A nanobody against a bacterial anti-sigma-factor antagonist

The surface this nanobody covers on its target, a bacterial anti-sigma-factor antagonist, is a largely hydrophobic helical patch bordered by loops and charged side chains. None of these binders has been made or assayed; structures and binding effects alike are computed.

Target sequence: MECTVTHAGSNVHFTVTGKIDEQGAEELKARFLSLDRSAITDAIFDFSDVPHIGSAGIGKLLLFYKELAVSGGVIRIENVSPALYDLFAVLRLDSIFSISKG

Starting nanobody: EVQLVESGGGLVQPGGSLRLSCAASGGTDATDTVGWFRQAPGKEREFVAAIFADYGYTAYADSVKGRFTISADNSKNTAYLQMNSLKPEDTAVYYCAKFGASGDFDWGQGTLVTVSS

This is the structural model for those sequences.
């Protein structure tokens, strides 16, 4: 899994490539924890090249959600495949993340 | 290979309670991500509840909120569904599912819950 992070003010963009398995989830966590999370209003995850995500990856997104919520920040997940969109909807994760299809 | 065994189903009167259990074995995955789904005769399988125990996340279908509670005991590799104030509409085969680290769902074989006078 590869993750490129770019900043636009308080908006932080995570361009994610590859499957988010257990190792990918730890890599994503490490990138997130390297940031000044109190300065983030929007963490935007571009999933256009993410074919799969497991429970470890979703767990890390839940961790990020709780961290950002302390300072009023939000998580957006964009360009989600139809299959991943359905997965998030089944688990009701669209109630806490802003999720959009590609 | 994670194997899931549901138990606790049965016949109960309206307004009654049941506690379903979902025991996981065969896997060593420490992730406690479990969902409960149900399928009534002639209907599609529908979501009931889910828990990401390590992250304090629970979710419920609107039709069961306030009546059903999902929980997990990681030390026993077991998830539970406490079902209170049961209605005839809750009659279904209840399935537990584990959401794996790789994104696959493992399903149990189901336990029947019948709510009827």
């Amino acid at each position: 899994m590869e993750c490129t992070v770019t900043h636009a003010g308080s908006n932080v963009h995570f361009t994610v490539t590859g499957k988010i398995d257990e190792q990918g989830a730890e890599e994503l966590k490490a990138r997130f924890l390297s940031l000044d999370r109190s300065a983030i209003t929007d963490a935007i995850f571009d999933f256009s090249d993410v074919p799969h995500i497991g429970s470890a990856g979703i767990g890390k997104l839940l961790l990020f959600y709780k961290e950002l919520a302390v300072s009023g920040g939000v998580i957006r997940i964009e360009n989600v495949s139809p299959a991943l969109y359905d997965l998030f909807a089944v688990l009701r994760l669209d109630s806490i993340f802003s999720i959009s299809k590609g | 290979e994670v194997q899931l065994v549901e138990s606790g189903g049965g016949l109960v009167q309206p307004g009654g309670s049941l506690r379903l259990s979902c025991a996981a074995s065969g896997g060593t995955d420490a992730t406690d991500t479990v969902g409960w789904f149900r399928q009534a005769p002639g209907k599609e399988r529908e979501f009931v509840a889910a828990i990401f125990a390590d992250y304090g996340y629970t979710a419920y279908a609107d039709s069961v909120k306030g009546r059903f509670t999902i929980s997990a005991d990681n030390s026993k590799n077991t998830a539970y569904l406490q079902m209170n104030s049961l209605k005839p509409e809750d009659t279904a085969v209840y399935y537990c599912a584990k959401f794996g680290a790789s994104g696959d769902f493992d399903w149990g074989q189901g336990t029947l819950v019948t709510v009827s006078s």

Numbering runs sequentially along each chain, not by an antibody scheme. Initially, the binder's CDR2 lays F52, Y55 and Y57 around target L62, while CDR3 runs past target S55 and reaches target L87. Binder framework residues F37 and F47 meet target V90 and R92, respectively. The starting design is our first lead.

Round 1. The binder bearing T31D is predicted to engage the target less tightly than the current lead does. This CDR1 threonine only grazes target S55, whereas the aspartate makes a backbone hydrogen bond to it, touches target A56 and forms a salt bridge with target K60. But binder T33 loses its contact with target S55, and binder D29 comes near the like-charged target E22, which may outweigh those gains.

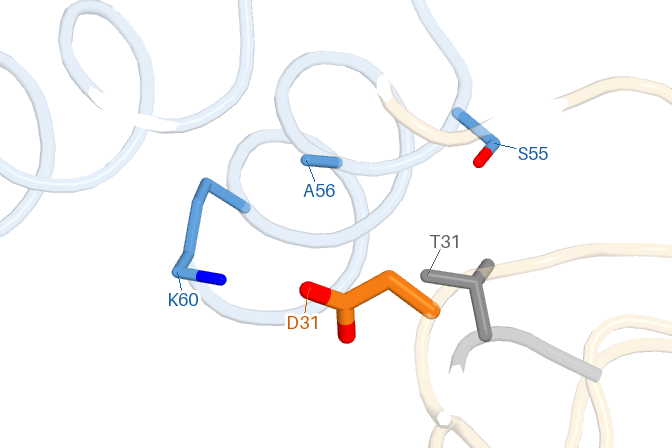
T31D beside target S55, A56 and K60, with the old side chain gray, the new one orange and target residues blue. These views use one predicted model apiece and draw its polar contacts as dashes; the description keeps to bonds found in a majority of the models.

Round 2. There is reason to expect that Y57F makes binding much weaker. The CDR2 ring still lies against target L62, L93 and I96, but the hydrogen bonding to the backbone of target L91 and R92 disappears. Since only a hydroxyl is removed, I infer that it anchors the ring at the patch's edge.

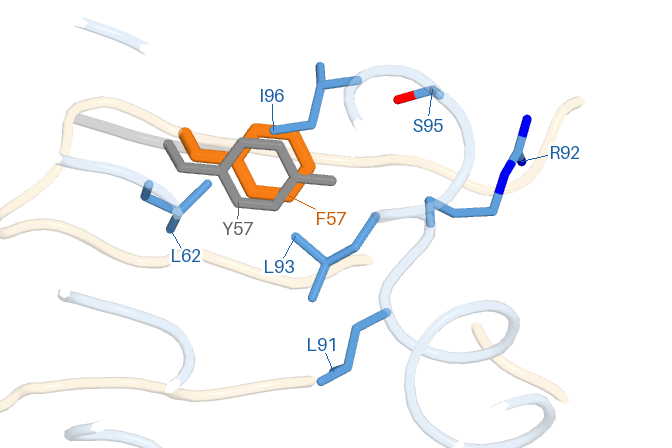
Y57F among target L62, L91, R92, L93 and I96.

Round 3. The way I read the prediction, F52Y + Y55I + Y57L + G100Q is a large loss for binding. The variant cannot be placed reliably, so its contacts are unknown. It alters the CDR2 aromatics around target L62, including Y55, which hydrogen-bonds to target K60 and K66, along with the CDR3 glycine bonded to target S55. No single replacement can be blamed.

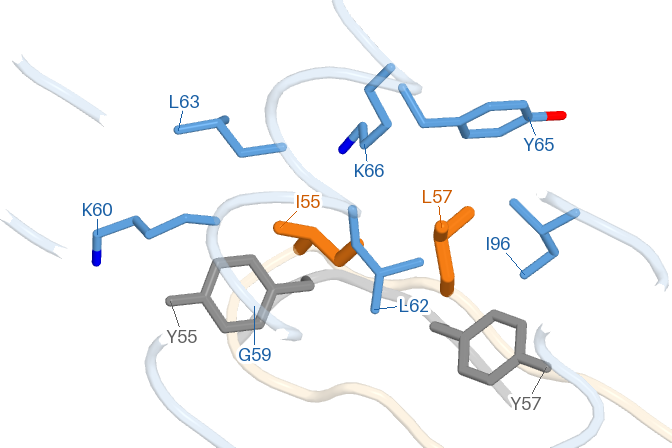
Y55I and Y57L near target G59, K60, L62, K66 and I96.

Round 4. Next is Y55S + F99P + G100K + A101F, and predicted affinity worsens sharply. No trustworthy binding mode emerges. In the lead, binder residues 99 to 101 all hydrogen-bond to target S55 through their backbone. Proline and added bulk could disrupt that stretch, though CDR2 also loses a ring.

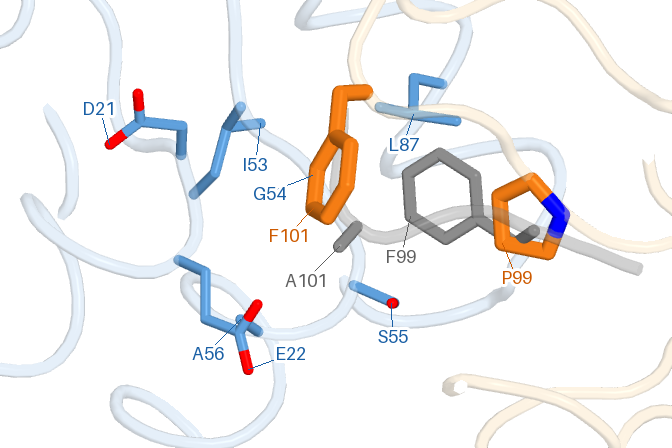
A101F and F99P, laid onto the earlier design's pose, near target D21, E22, G54, S55 and L87.

Round 5. From what the model says, F52S likely diminishes binding severely. The CDR2 phenylalanine bridges target S55, I58, L62 and L91; with serine, the binder's position becomes uncertain. A small polar side chain presumably leaves this hydrophobic center unfilled.

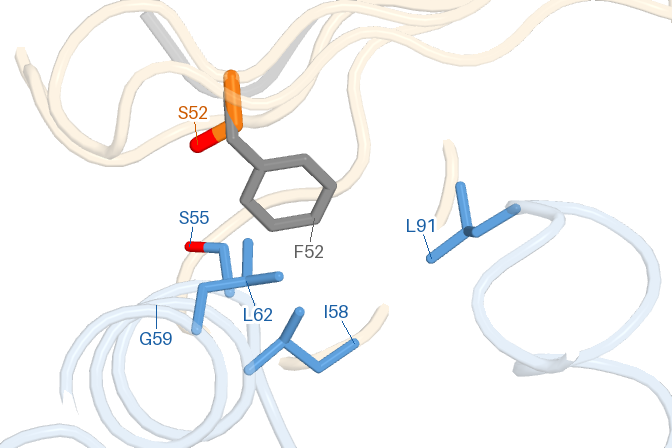
F52S facing target S55, I58, L62 and L91.

Round 6. With A59I, the binder is expected to hold the target less tightly than the current lead does. The isoleucine keeps this CDR2 position's contact with target R92 and adds target I96. However, binder F52 comes away from target S55 and L91, and binder Y55 from target L62. Extra bulk at the rim seems to loosen the center.

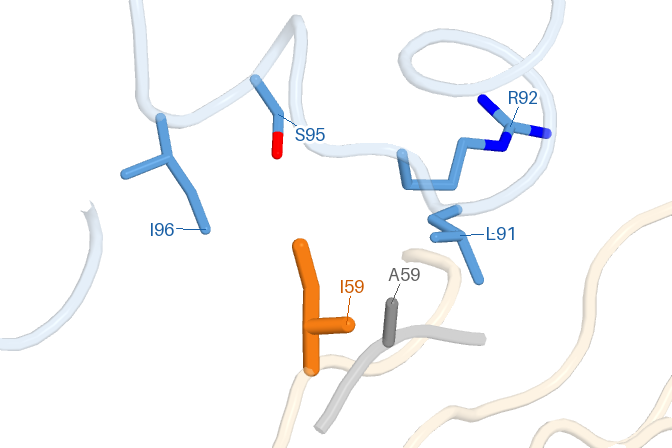
A59I beside target R92 and I96.

Round 7. We can expect Y55G + Y57E + S102N + F105L to make binding far weaker. The complex is too uncertain to read new contacts from. The rings at binder positions 55 and 57 are gone, as is the CDR3 phenylalanine against target L87, while S102 only skims target G54 to begin with. Lost aromatic surface is a plausible collective cause.

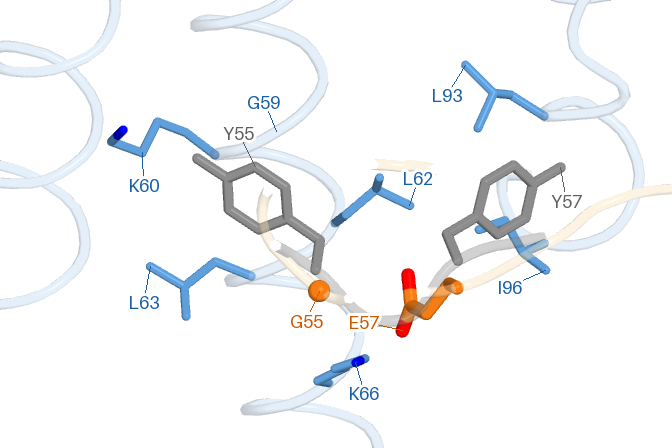
Y57E and Y55G, laid onto the earlier design's pose, near target K60, L62, K66, L93 and I96.

Round 8. As I see it, G56D + Y57S + F99I + G100L is a heavy loss for predicted binding. Binder D56 gains a salt bridge to target K66, but the pose shifts and S57 retains only target L62. In CDR3, I99 keeps its backbone bond to target S55 without the phenylalanine's hydrophobic contacts, and L100 loses the glycine's bonds. The salt bridge apparently cannot offset all that.

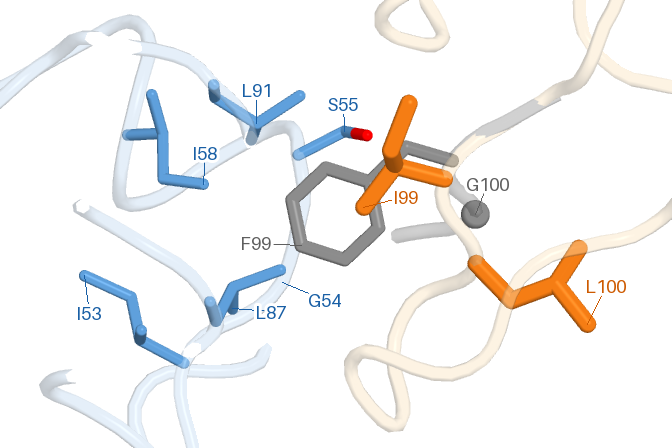
F99I and G100L near target G54, S55, I58, L87 and L91.

Round 9. For A30S + F99L + G100N + S102Y, computed affinity improves. Binder position 30 stays clear of the target. L99 touches target S55 and L87, covering less than phenylalanine did, while N100 and Y102 make only glancing contact, and backbone bonding to target S55 recedes in this model. Binder F105, however, now reaches target V90 and L91, perhaps using room freed at position 99. No replacement can be credited alone, and all are carried into the new lead.

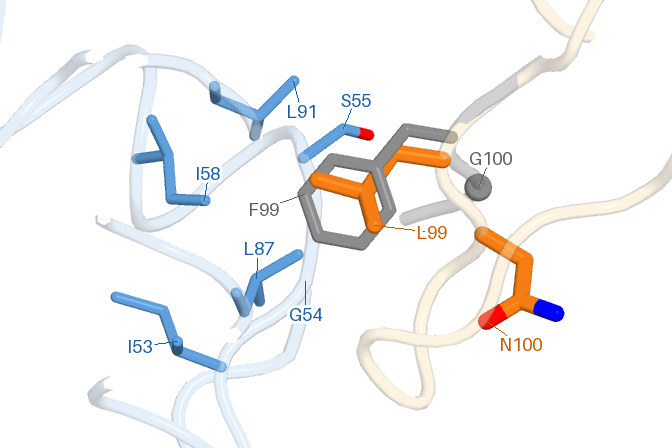
F99L and G100N near target G54, S55, I58, L87 and L91.

Round 10. By the model's account, A101D likely enhances binding, and it joins the lead. The CDR3 alanine merely brushes target I53 and G54; aspartate rests against target D21 and E22 and hydrogen-bonds to the E22 backbone. Acid beside acid should repel, but carboxylates are good acceptors for backbone amides, and that bond may more than pay the cost. In this lead, binder L99 and N100 again show backbone bonds to target S55.

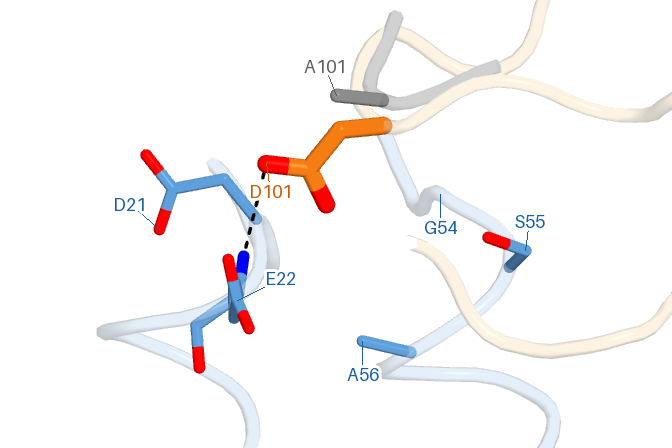
A101D beside target D21, E22, G54 and S55.

Round 11. Carrying T31V, the binder is predicted to engage the target about as tightly as the current lead does. Neither side chain makes steady contact, and valine resembles threonine in shape without bringing the charge of round 1. The lead keeps threonine.

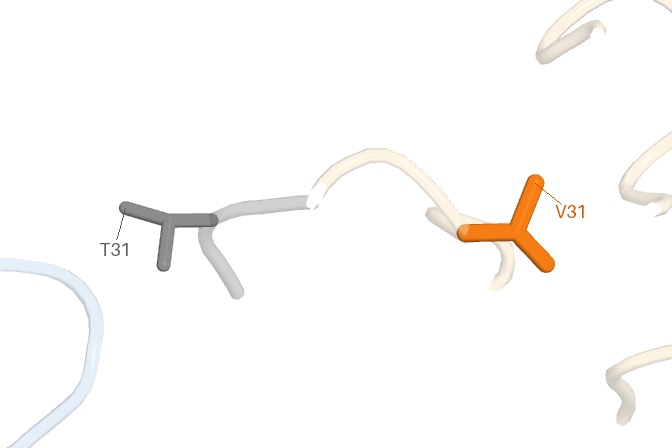
T31V, with the old binder laid onto the new pose and no target residue close enough to draw.

Round 12. There are grounds to expect that D101T weakens binding. Threonine only skirts target I20, D21, G54 and S55, giving up the close fit against target D21 and E22 and the backbone bond. Relieving the charge repulsion does not compensate, which supports my reading of round 10.

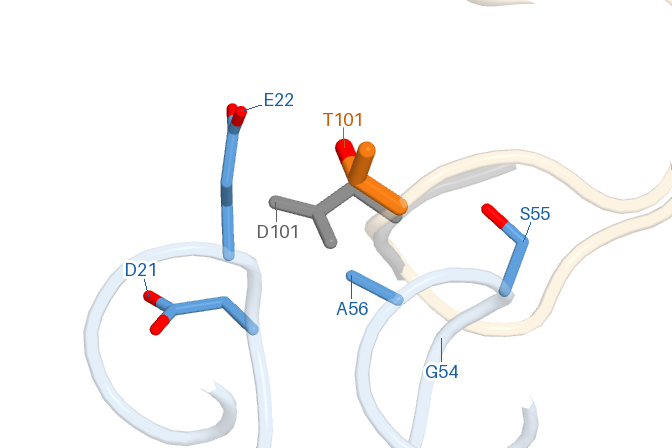
D101T near target D21, E22, G54 and S55.

Round 13. To my eye, L99P is a major loss for modelled binding. Proline touches target S55 and I58 but leaves target L87 and, lacking an amide hydrogen, drops the backbone bond to target S55. Binder N100 and D101 lose their hydrogen bonds too, while binder Y102 and G103 form new ones with target H52. CDR3 appears to settle into a poorer arrangement.

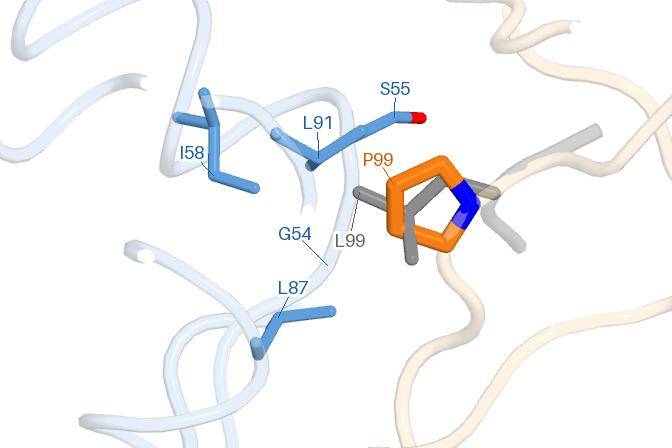
L99P among target S55, I58, L87 and L91.

Round 14. With G103R, predicted affinity falls steeply. The CDR3 glycine lies lightly against target I53, G54 and L87. Arginine reaches target L84 and L87, but binder N100 loses its backbone bond to target S55. I suspect the long side chain displaces the loop.

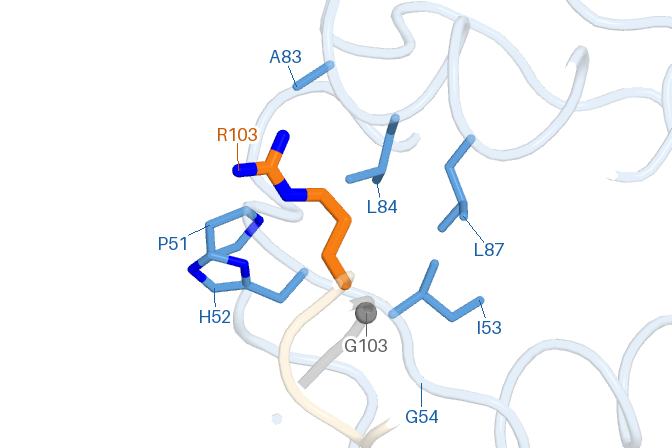
G103R near target I53, G54, L84 and L87.

Round 15. The model suggests that D29A + T31V + A53P + D104K likely has little effect on binding. These positions, spread across the CDRs, have no sustained target contact before or after, which probably explains why even a charge reversal is tolerated. The lead is unchanged.

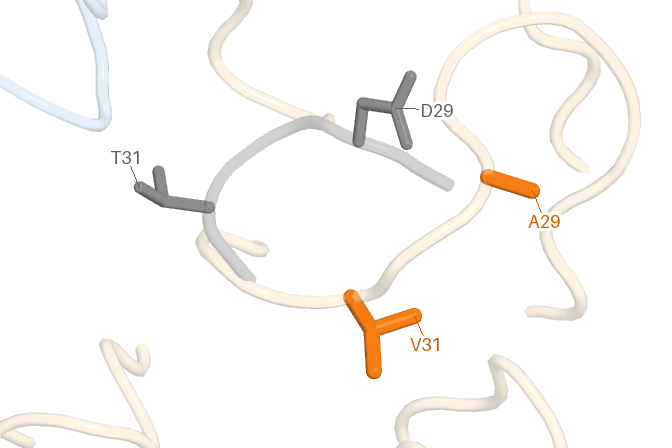
T31V and D29A, with the old binder laid onto the new pose and no target residue near enough to show.

Round 16. The N100V binder should, by prediction, grip the target far less tightly than the current lead does. The backbone bond between this position and target S55 is lost. Binder D101 leaves target E22 for the target G54 backbone, and binder Y102 picks up target K19. Glycine and asparagine adopt backbone angles that valine resists, so loop geometry may be the cause, consistent with leucine's loss of this bond in round 8.

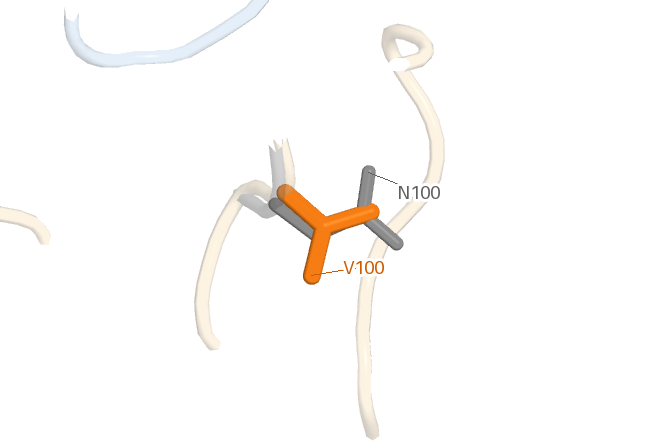
N100V, with no target residue close enough to be drawn.

Round 17. The expectation is that F105I makes binding much weaker. Phenylalanine spans target L87 and L91, while isoleucine reaches only L87. Binder D101 gains a hydrogen bond to target S55, but in CDR2, Y55 loses target L63, Y57 its bond to target L91, and A59 target R92. The CDR3 ring may help seat the whole binder.

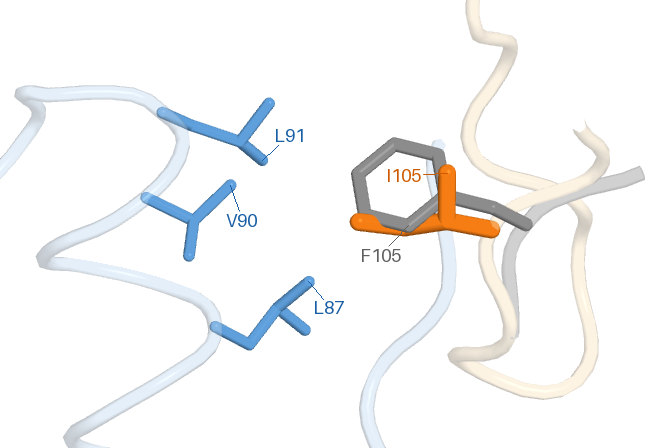
F105I facing target L87, V90 and L91.

Round 18. I read T33G as a predicted gain for binding, and it enters the lead. Both residues at this CDR1 position scarcely reach target S55. With glycine, binder F52 regains target S55 and binder L99 meets target G54, although binder F105 loses target L91. Removing the side chain may let its neighbors settle closer.

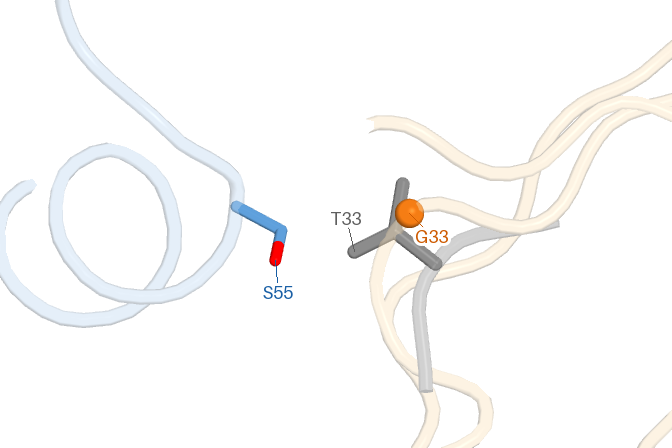
T33G beside target S55.

Round 19. With Y102W, computed affinity is roughly maintained. Tryptophan lies against target H52, which tyrosine only grazes, but this peripheral CDR3 contact brings no evident benefit. Tyrosine stays.

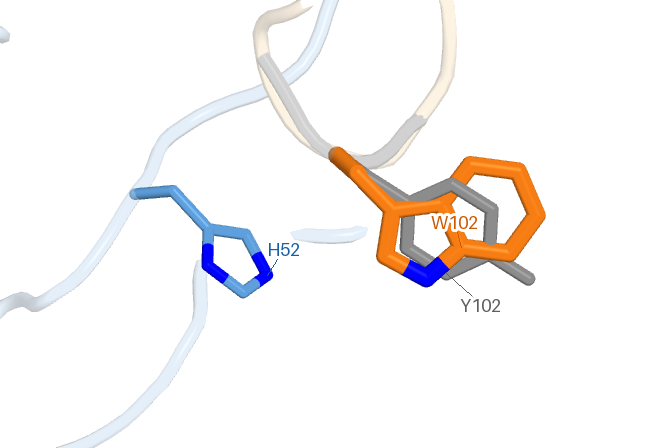
Y102W beside target H52.

The best design overall is the round 18 lead, carrying A30S + T33G + F99L + G100N + A101D + S102Y. Its interface is modelled with confidence, and it is predicted to bind far better than the start.

Final nanobody: EVQLVESGGGLVQPGGSLRLSCAASGGTDSTDGVGWFRQAPGKEREFVAAIFADYGYTAYADSVKGRFTISADNSKNTAYLQMNSLKPEDTAVYYCAKLNDYGDFDWGQGTLVTVSS

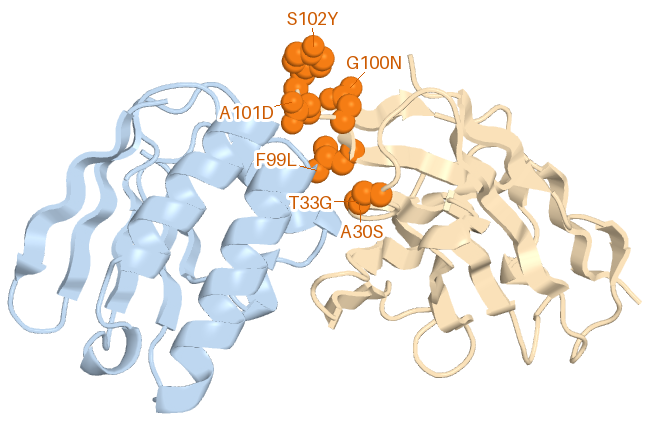
The final complex, with the target pale blue, the binder pale orange and side chains that differ from the start as orange spheres.

For this target, the predictions favor an aromatic CDR2. Binder F52 fills the center at target I58, L62 and L91, and binder Y57 needs its hydroxyl for the backbone of target L91 and R92. Binder Y55 covers target G59, L62 and L63 and bonds to target K60, though it is never varied alone.

In CDR3, they favor a backbone held against target S55, with a hydrophobic residue such as leucine at binder position 99 and asparagine or the original glycine at 100. Aspartate at binder 101 suits the backbone of target E22, and phenylalanine at binder 105 suits target L87. Binder positions 33, 59 and 103 do best small, while 102 accepts either tyrosine or tryptophan.

On these predictions, avoid proline at binder 99, valine at 100, aspartate at 31, and any added salt bridge or bulk that costs the central hydrophobic contacts or the backbone bonds to target S55.